Reading a nanobody's interface with a polymerase beta nucleotidyltransferase domain

A glutamate on a helix stands out among the hydrophobic side chains of this binding site. It belongs to the target, a polymerase beta nucleotidyltransferase domain-containing protein from Halobacteroidaceae, and the binder is a nanobody. All structures and binding effects here come from prediction, with nothing measured at the bench.

Target sequence: MNLNIYNEKIKDICEKEGIELMGVFGSVARGEEKDNSDIDIIIKYKKSDKSLFDLIRLENELTKLFGRKVDLLTDNSISPYIIDNVEKDLKLLYS

Starting nanobody: DVQLQASGGGSVQAGGSLRLSCVASQNISKFIFVGWYRQVPGSQRERVALILLSTIAYAGSVEGRFTISRDNAKNSIYLQMNNLKPEDSAVYYCRAIGFGDYWGQGTQVTVSS

Modelled complex:
């Protein structure tokens, strides 16, 4: 899946939602996704004033944009399992 | 293209300290991942420390002795290495991931008994 075709819409969403950095990892980033594969997205907000509702809204917006379920991660949801996957295939979508 | 330049290596006795620096040619605030790795000749390069967004992680063998940090204003990534052991001897490499995946040239650390 080529996420670069969404660059302008990603930029608009990130500016609206106050996102500093957005990356992708996992099977979609490697081009190994199956038809029902989720998209693993990791973000950093510019400010630490975001609520759970802000995260849900963003996740839904990205899901609508990509036409696939988005699993949205922030600093608070990073685990040892994620670190290995991120190191292997992380690509930046927005900064 | 981004260039990373590692420095600060040298020779120390066991129990000593060193501070490694890695200076980027461009603004490091755009890197989602930064890390330090080390390699002994004939072995695979191993991850020592990383910063992913604001999350910091260490290899078990260095936890409590090494501290990774970044200074976006100075475009620099650091590794403070305390209580060094002979098994810490290696070439240390910095890495940064943004729109590309970039590696420094390495700096040699040698710890004698």

Numbering runs sequentially along each chain, without an antibody scheme. The glutamate is target E87, which forms salt bridges with binder R47 and R95 and a hydrogen bond with binder Y37. The nanobody's CDR1 and CDR3 loops meet target L90 and L92, while CDR2 covers target I42, D75, I78 and I83. Every swap is in the binder, and each candidate is built on and compared with the best design so far.

What happens with S54V in CDR2 and G98R and F99N in CDR3? The candidate is a much poorer predicted binder. Valine has no hydroxyl, and the hydrogen bonds from position 54 to target D75 disappear. R98 loses glycine's backbone bond to target L92, while N99 gives up the ring's packing on target L92, Y94 and S95. Any of these losses could matter.

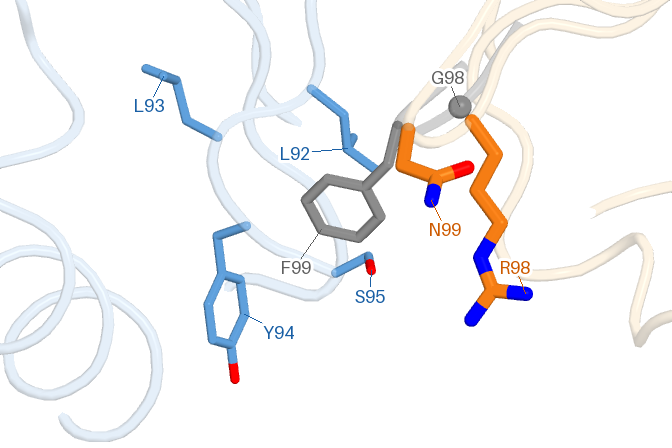
F99N and G98R beside target L92, Y94 and S95, with old side chains gray, new ones orange and target residues blue. Only one of the repeated predictions is pictured each time, with dashes for its possible hydrogen bonds; the text counts only contacts that most of the models share.

How does F33V in CDR1 fare alongside G98W? The calculation disfavors the pair. The smaller V33 no longer rests on target E87. W98 packs against target L92 and hydrogen-bonds to S95, but the backbone bond to L92 goes, as does binder I97's contact with target L90. The added bulk apparently fails to compensate.

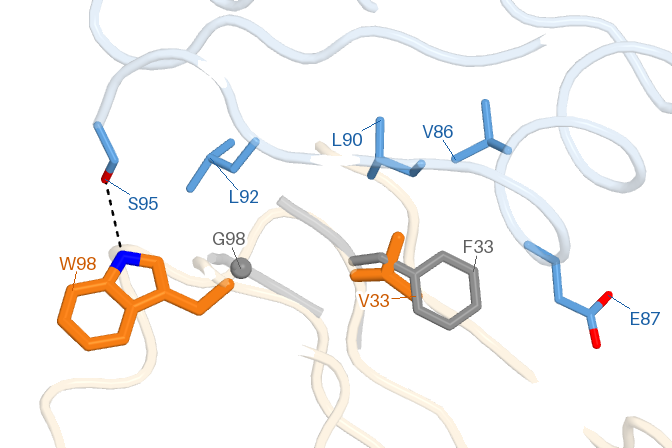
G98W and F33V with target E87, L90, L92 and S95.

Do I32F in CDR1 and F99Y change the picture? Together they are predicted to be neutral. F32 keeps isoleucine's contacts with target L90 and L92 and reaches L21. Y99 trades packing on target Y94 and S95 for a hydrogen bond to the S95 backbone, and some contacts with target E87 and I42 fade elsewhere. Gains and losses may cancel, and the starting design stays.

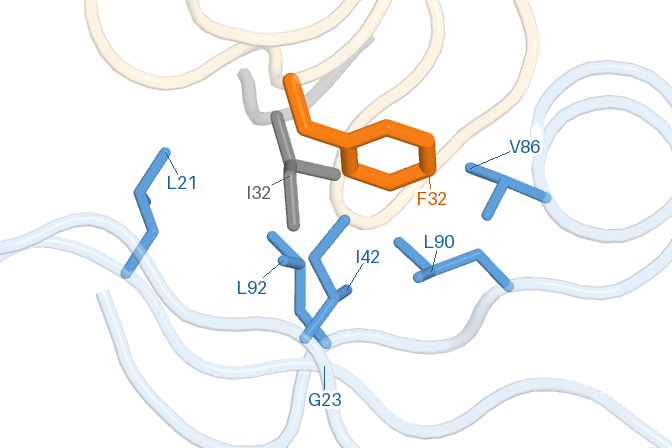
I32F among target L21, I42, L90 and L92.

What about I32K with F99I? This is predicted to be strongly deleterious, and no reliable bound arrangement emerges. Putting a charge where isoleucine met target L90 and L92 is plausibly costly, although the ring at 99 is removed too.

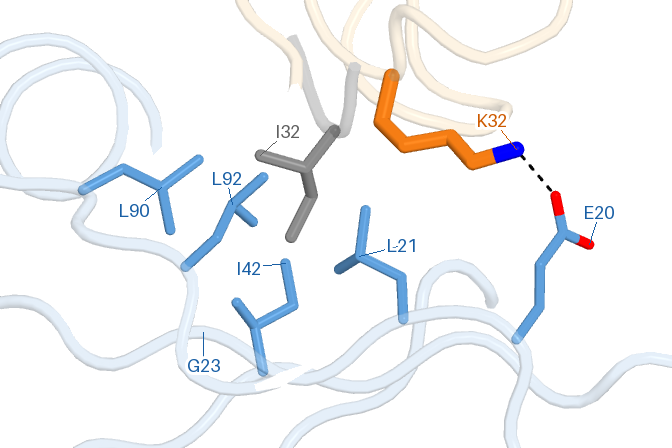
I32K near target L21, L90 and L92.

Where do I32W and the CDR2 swap L53Y lead? They give a poorer predicted binder. W32 extends to target L21, G23 and I42, and Y53 adds target I43 and I78 to leucine's contacts. Yet binder L52 leaves target I42, and backbone hydrogen bonds involving target D75 and E87 vanish. The large rings may displace their neighbors, so more contact need not mean a better fit.

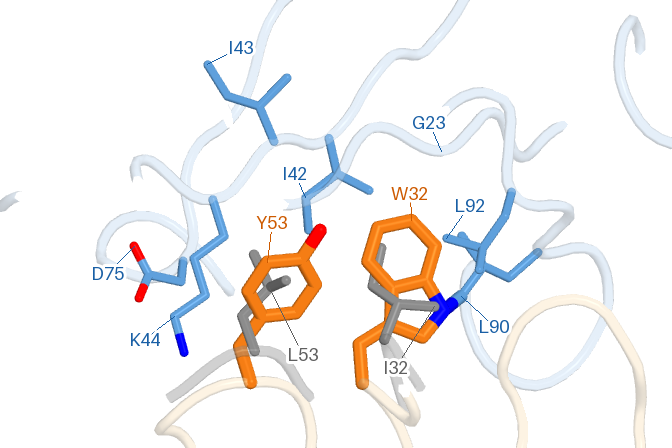
L53Y and I32W with target G23, I42, K44, D75 and L92.

What follows from L50F and L53F in CDR2, plus I97E in CDR3? The calculation strongly disfavors them and cannot place the nanobody with confidence. The leucines had packed on target I83 and around I42, and I97 on target L90. Crowding or the new negative charge could be responsible, but no dependable contacts are available to decide.

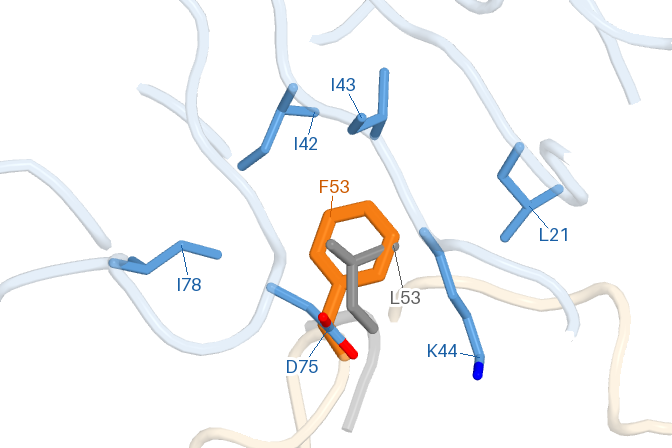
L53F near target I42, K44 and D75.

How do S54T, A57P and G98E perform? The set is predicted to be deleterious. In CDR2, P57 meets target I83 more fully than alanine did, but T54 loses serine's hydrogen bonds to target D75 despite retaining a hydroxyl. E98 preserves the backbone bond to target L92, while binder F99 slips off target Y94 and S95. Even conservative chemistry may alter a loop's geometry.

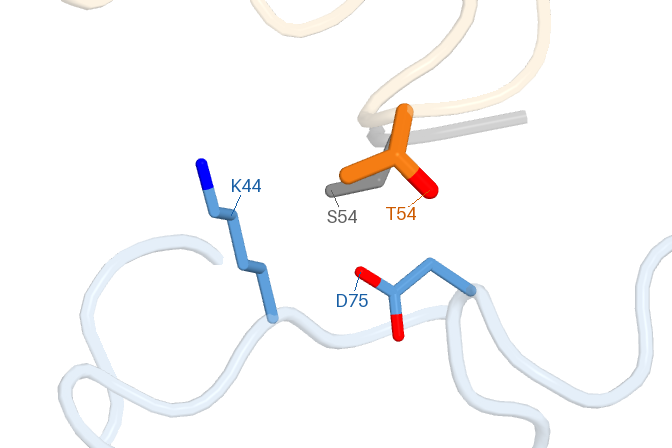
S54T beside target K44 and D75.

What is the effect of L50N, L52S and G98N? The result is a far poorer predicted binder, with no trustworthy docked structure. The CDR2 leucines had covered target I42, I78, I83 and V86, a greasy surface that small polar groups probably suit badly. The loss of glycine at 98 may contribute as well.

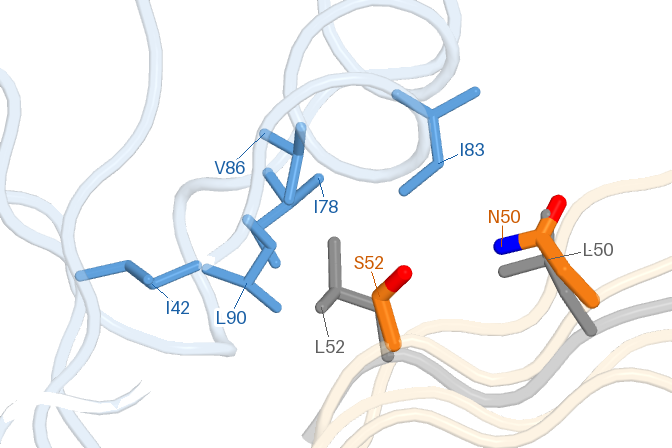
L52S and L50N near target I42, I78, I83 and V86.

And L52V with A57N? This candidate is a better predicted binder and becomes the best design so far. V52 moves from leucine's partners, target I42, I78 and V86, to I83. N57 also packs on I83, which alanine only grazed, and binder I32 gains target L21. Some contacts with target E87 are lost, but CDR2 may sit more comfortably overall. Neither swap can be credited alone.

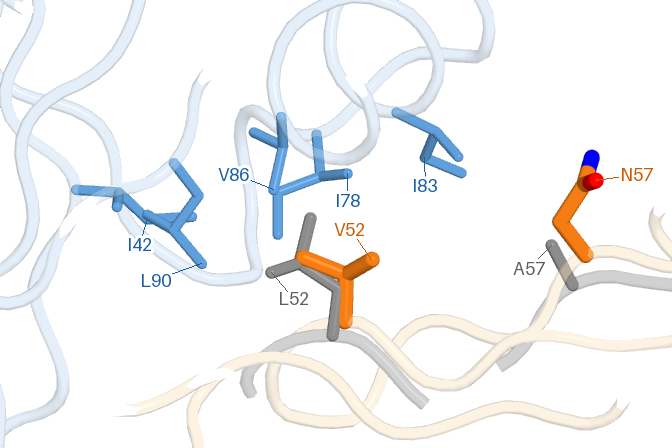
L52V and A57N with target I42, I78, I83 and V86.

What do K30N in CDR1 and L53H do to this new design? They are predicted to be highly deleterious. N30 abandons lysine's contact with target S95. H53 hydrogen-bonds to the backbone of target I43 but stops packing on I42, and binder S54 loses its backbone bond to target D75. The new polar bond seems a poor exchange.

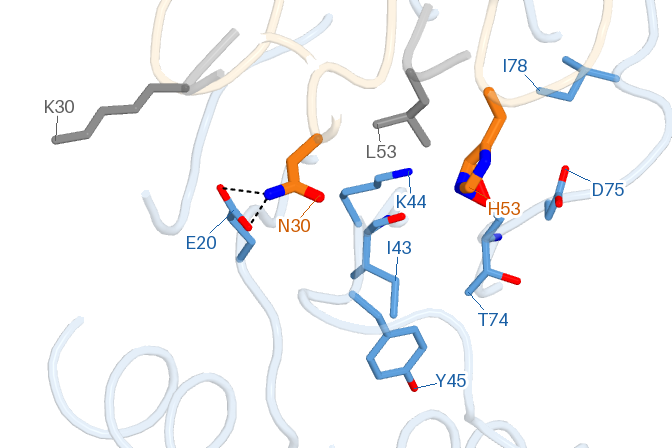
L53H and K30N with target E20, I43, K44 and D75.

How does the nanobody respond to S29V in CDR1 and R95V in CDR3? The calculation heavily disfavors the pair, leaving the binding mode uncertain. In the best design so far, S29 only brushes target E20 and L21, and R95 only brushes E87. Such light contacts do not explain the drop, though removing a positive charge near E87 or disturbing the loops might.

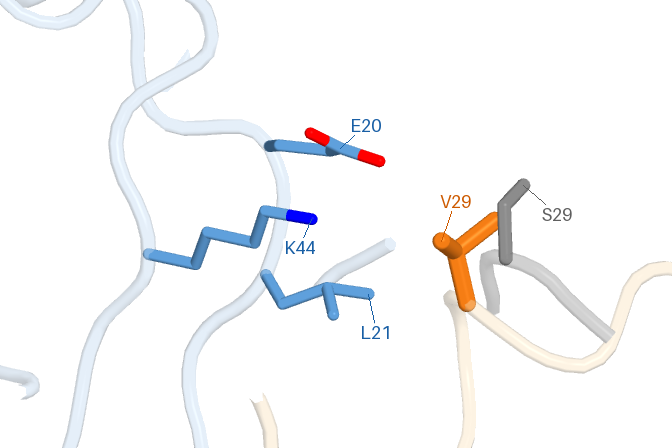
S29V near target E20, L21 and K44, with the variant laid onto the earlier design's pose.

What if I32F is paired with I97K? The combination is predicted to be beneficial, and both swaps carry forward. F32 adds target V86 to the L21, I42, L90 and L92 that isoleucine now touches. K97 still packs on target L90, presumably through its hydrocarbon stem. Binder F33 gains target V86 and L90, and binder K30 forms a backbone hydrogen bond with target S95, although S54 loses one with D75. Since I32F was earlier part of a neutral pair, its companions or the altered CDR2 may matter.

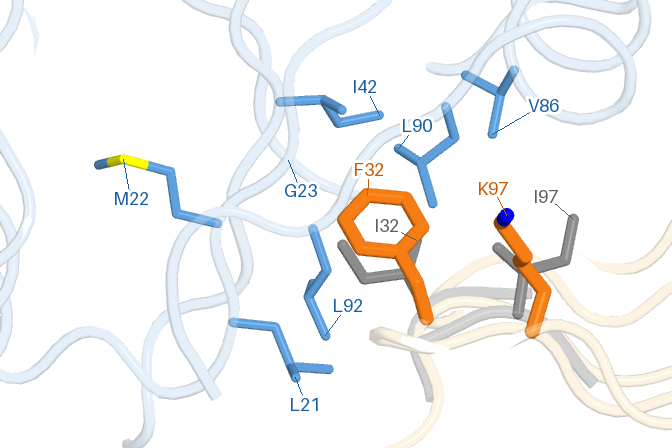
I32F and I97K with target L21, I42, V86, L90 and L92.

What comes of F32A with L50S? The candidate is a much poorer predicted binder. A32 retains only target L90 from the ring's hydrophobic patch, and binder F33 pulls away from target V86 and L90. S50 gains a hydrogen bond to target E87, which leucine scarcely touched, but that probably cannot repay the lost packing.

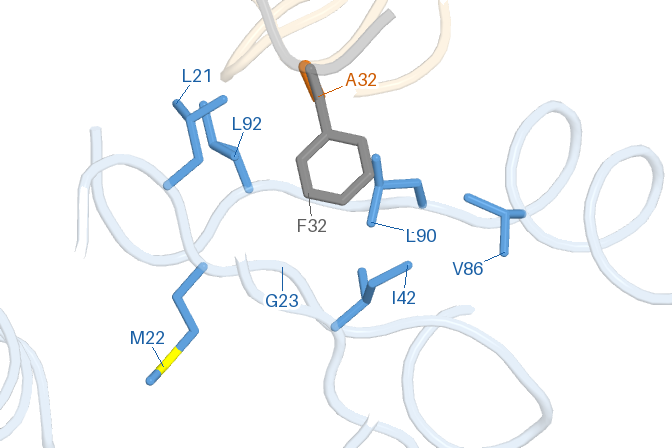
F32A among target L21, I42, V86, L90 and L92.

How does F32W combine with F99N? The calculation disfavors this by a wide margin. Despite its size, W32 touches only target L90 and L92, suggesting that it cannot sit as phenylalanine does. N99 lets go of the target stretch from L92 to S95, and binder K30 and F33 lose contacts too.

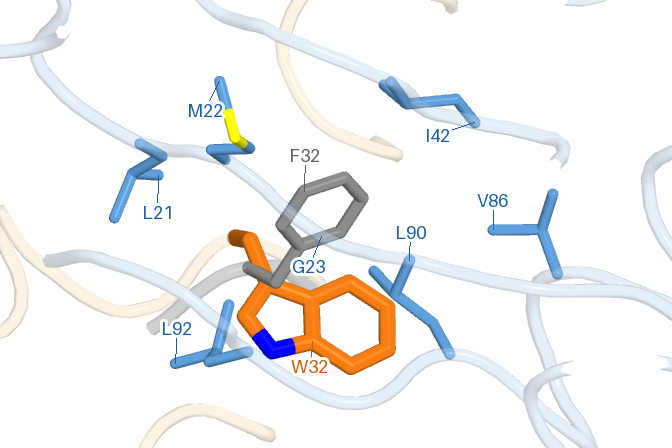
F32W among target L21, I42, V86, L90 and L92.

What about F32M, V52A and the CDR2 swap T55S? A large deleterious effect is predicted. Flexible M32 misses target L21, I42 and V86, and A52 hardly reaches target I83. S55 keeps threonine's hydrogen bond to the target D75 backbone but loses its packing on I78. Each swap gives up hydrophobic contact, a likely shared cost.

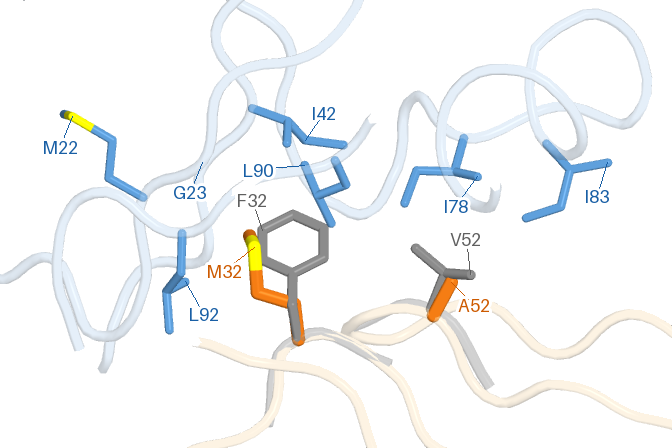
F32M and V52A with target I42, I78, I83, L90 and L92.

Where do F32H and S54R leave the design? It is a far poorer predicted binder. R54 replaces serine's hydrogen bond with a salt bridge to target D75 and also touches N76. However, the smaller, more polar ring of H32 loses target I42 and V86, and binder F33 again retreats. An attractive charge pair does not rescue this combination.

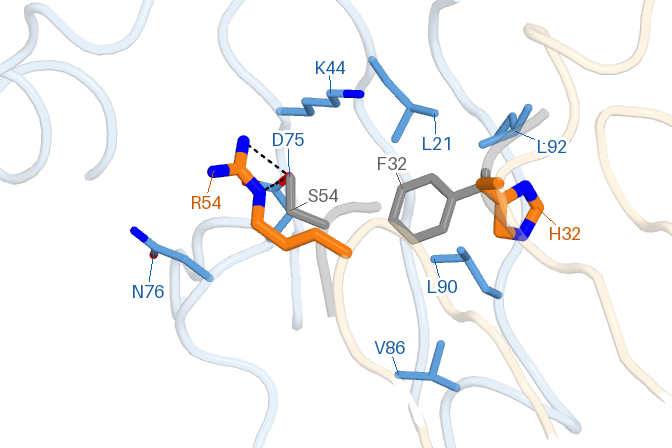
F32H and S54R with target L21, D75, N76, V86 and L92.

What happens with V34M in CDR1 and T55V and Y58L in CDR2? The calculation favors them, and all three are kept. V55 stays on target I78, offering a methyl in place of threonine's hydroxyl and giving up the hydrogen bond to the target D75 backbone. Positions 34 and 58 make no steady target contact before or after, while binder F33 and S54 shed some packing. The contacts do not explain the gain, which may arise within the nanobody.

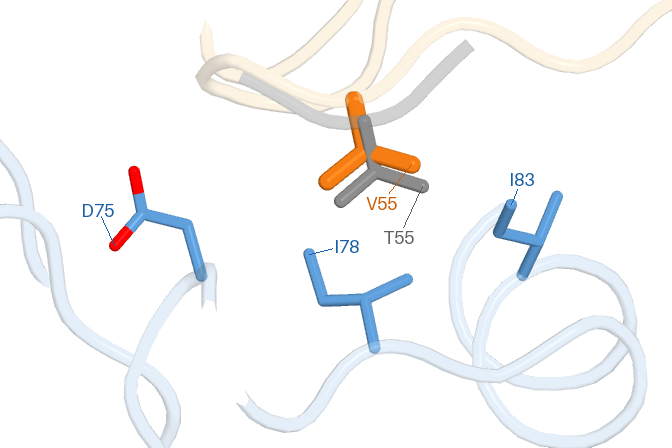
T55V beside target D75, I78 and I83.

This is the best design overall, a far better predicted binder than the start, with a confidently modelled interface. It carries I32F, V34M, L52V, T55V, A57N, Y58L and I97K.

Final nanobody: DVQLQASGGGSVQAGGSLRLSCVASQNISKFFFMGWYRQVPGSQRERVALIVLSVINLAGSVEGRFTISRDNAKNSIYLQMNNLKPEDSAVYYCRAKGFGDYWGQGTQVTVSS

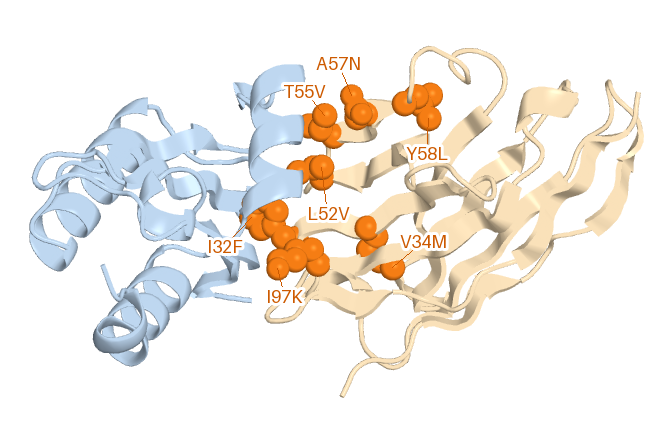
The whole final complex, with the target pale blue, the binder pale orange and side chains that differ from the start as orange spheres.

What does this target want? Because swaps came in groups, the preferences are inferences. The predictions favor phenylalanine at binder position 32, filling the patch around target G23, I42, V86, L90 and L92. They favor aromatic rings at 33, against target V86 and E87, and at 99, along target L92 to S95, with glycine retained at 98 and a long side chain such as lysine at 97 against target L90.

In CDR2, the predictions favor moderately sized hydrophobic residues: leucine at 50 and 53, valine at 52 against target I83, and valine at 55 against target I78. Binder N57 adds packing on I83, and S54 supplies a hydrogen bond to target D75. Binder Y37, R47 and R95 provide the polar and positive partners for target E87, with R47 also reaching D84.

The calculations argue against small, polar or oversized replacements at 32, rings at 53, and stripping hydrophobic side chains from 50, 52 or 99. Above all, they disfavor designs that gain a hydrogen bond or salt bridge at the expense of well-fitted hydrophobic packing.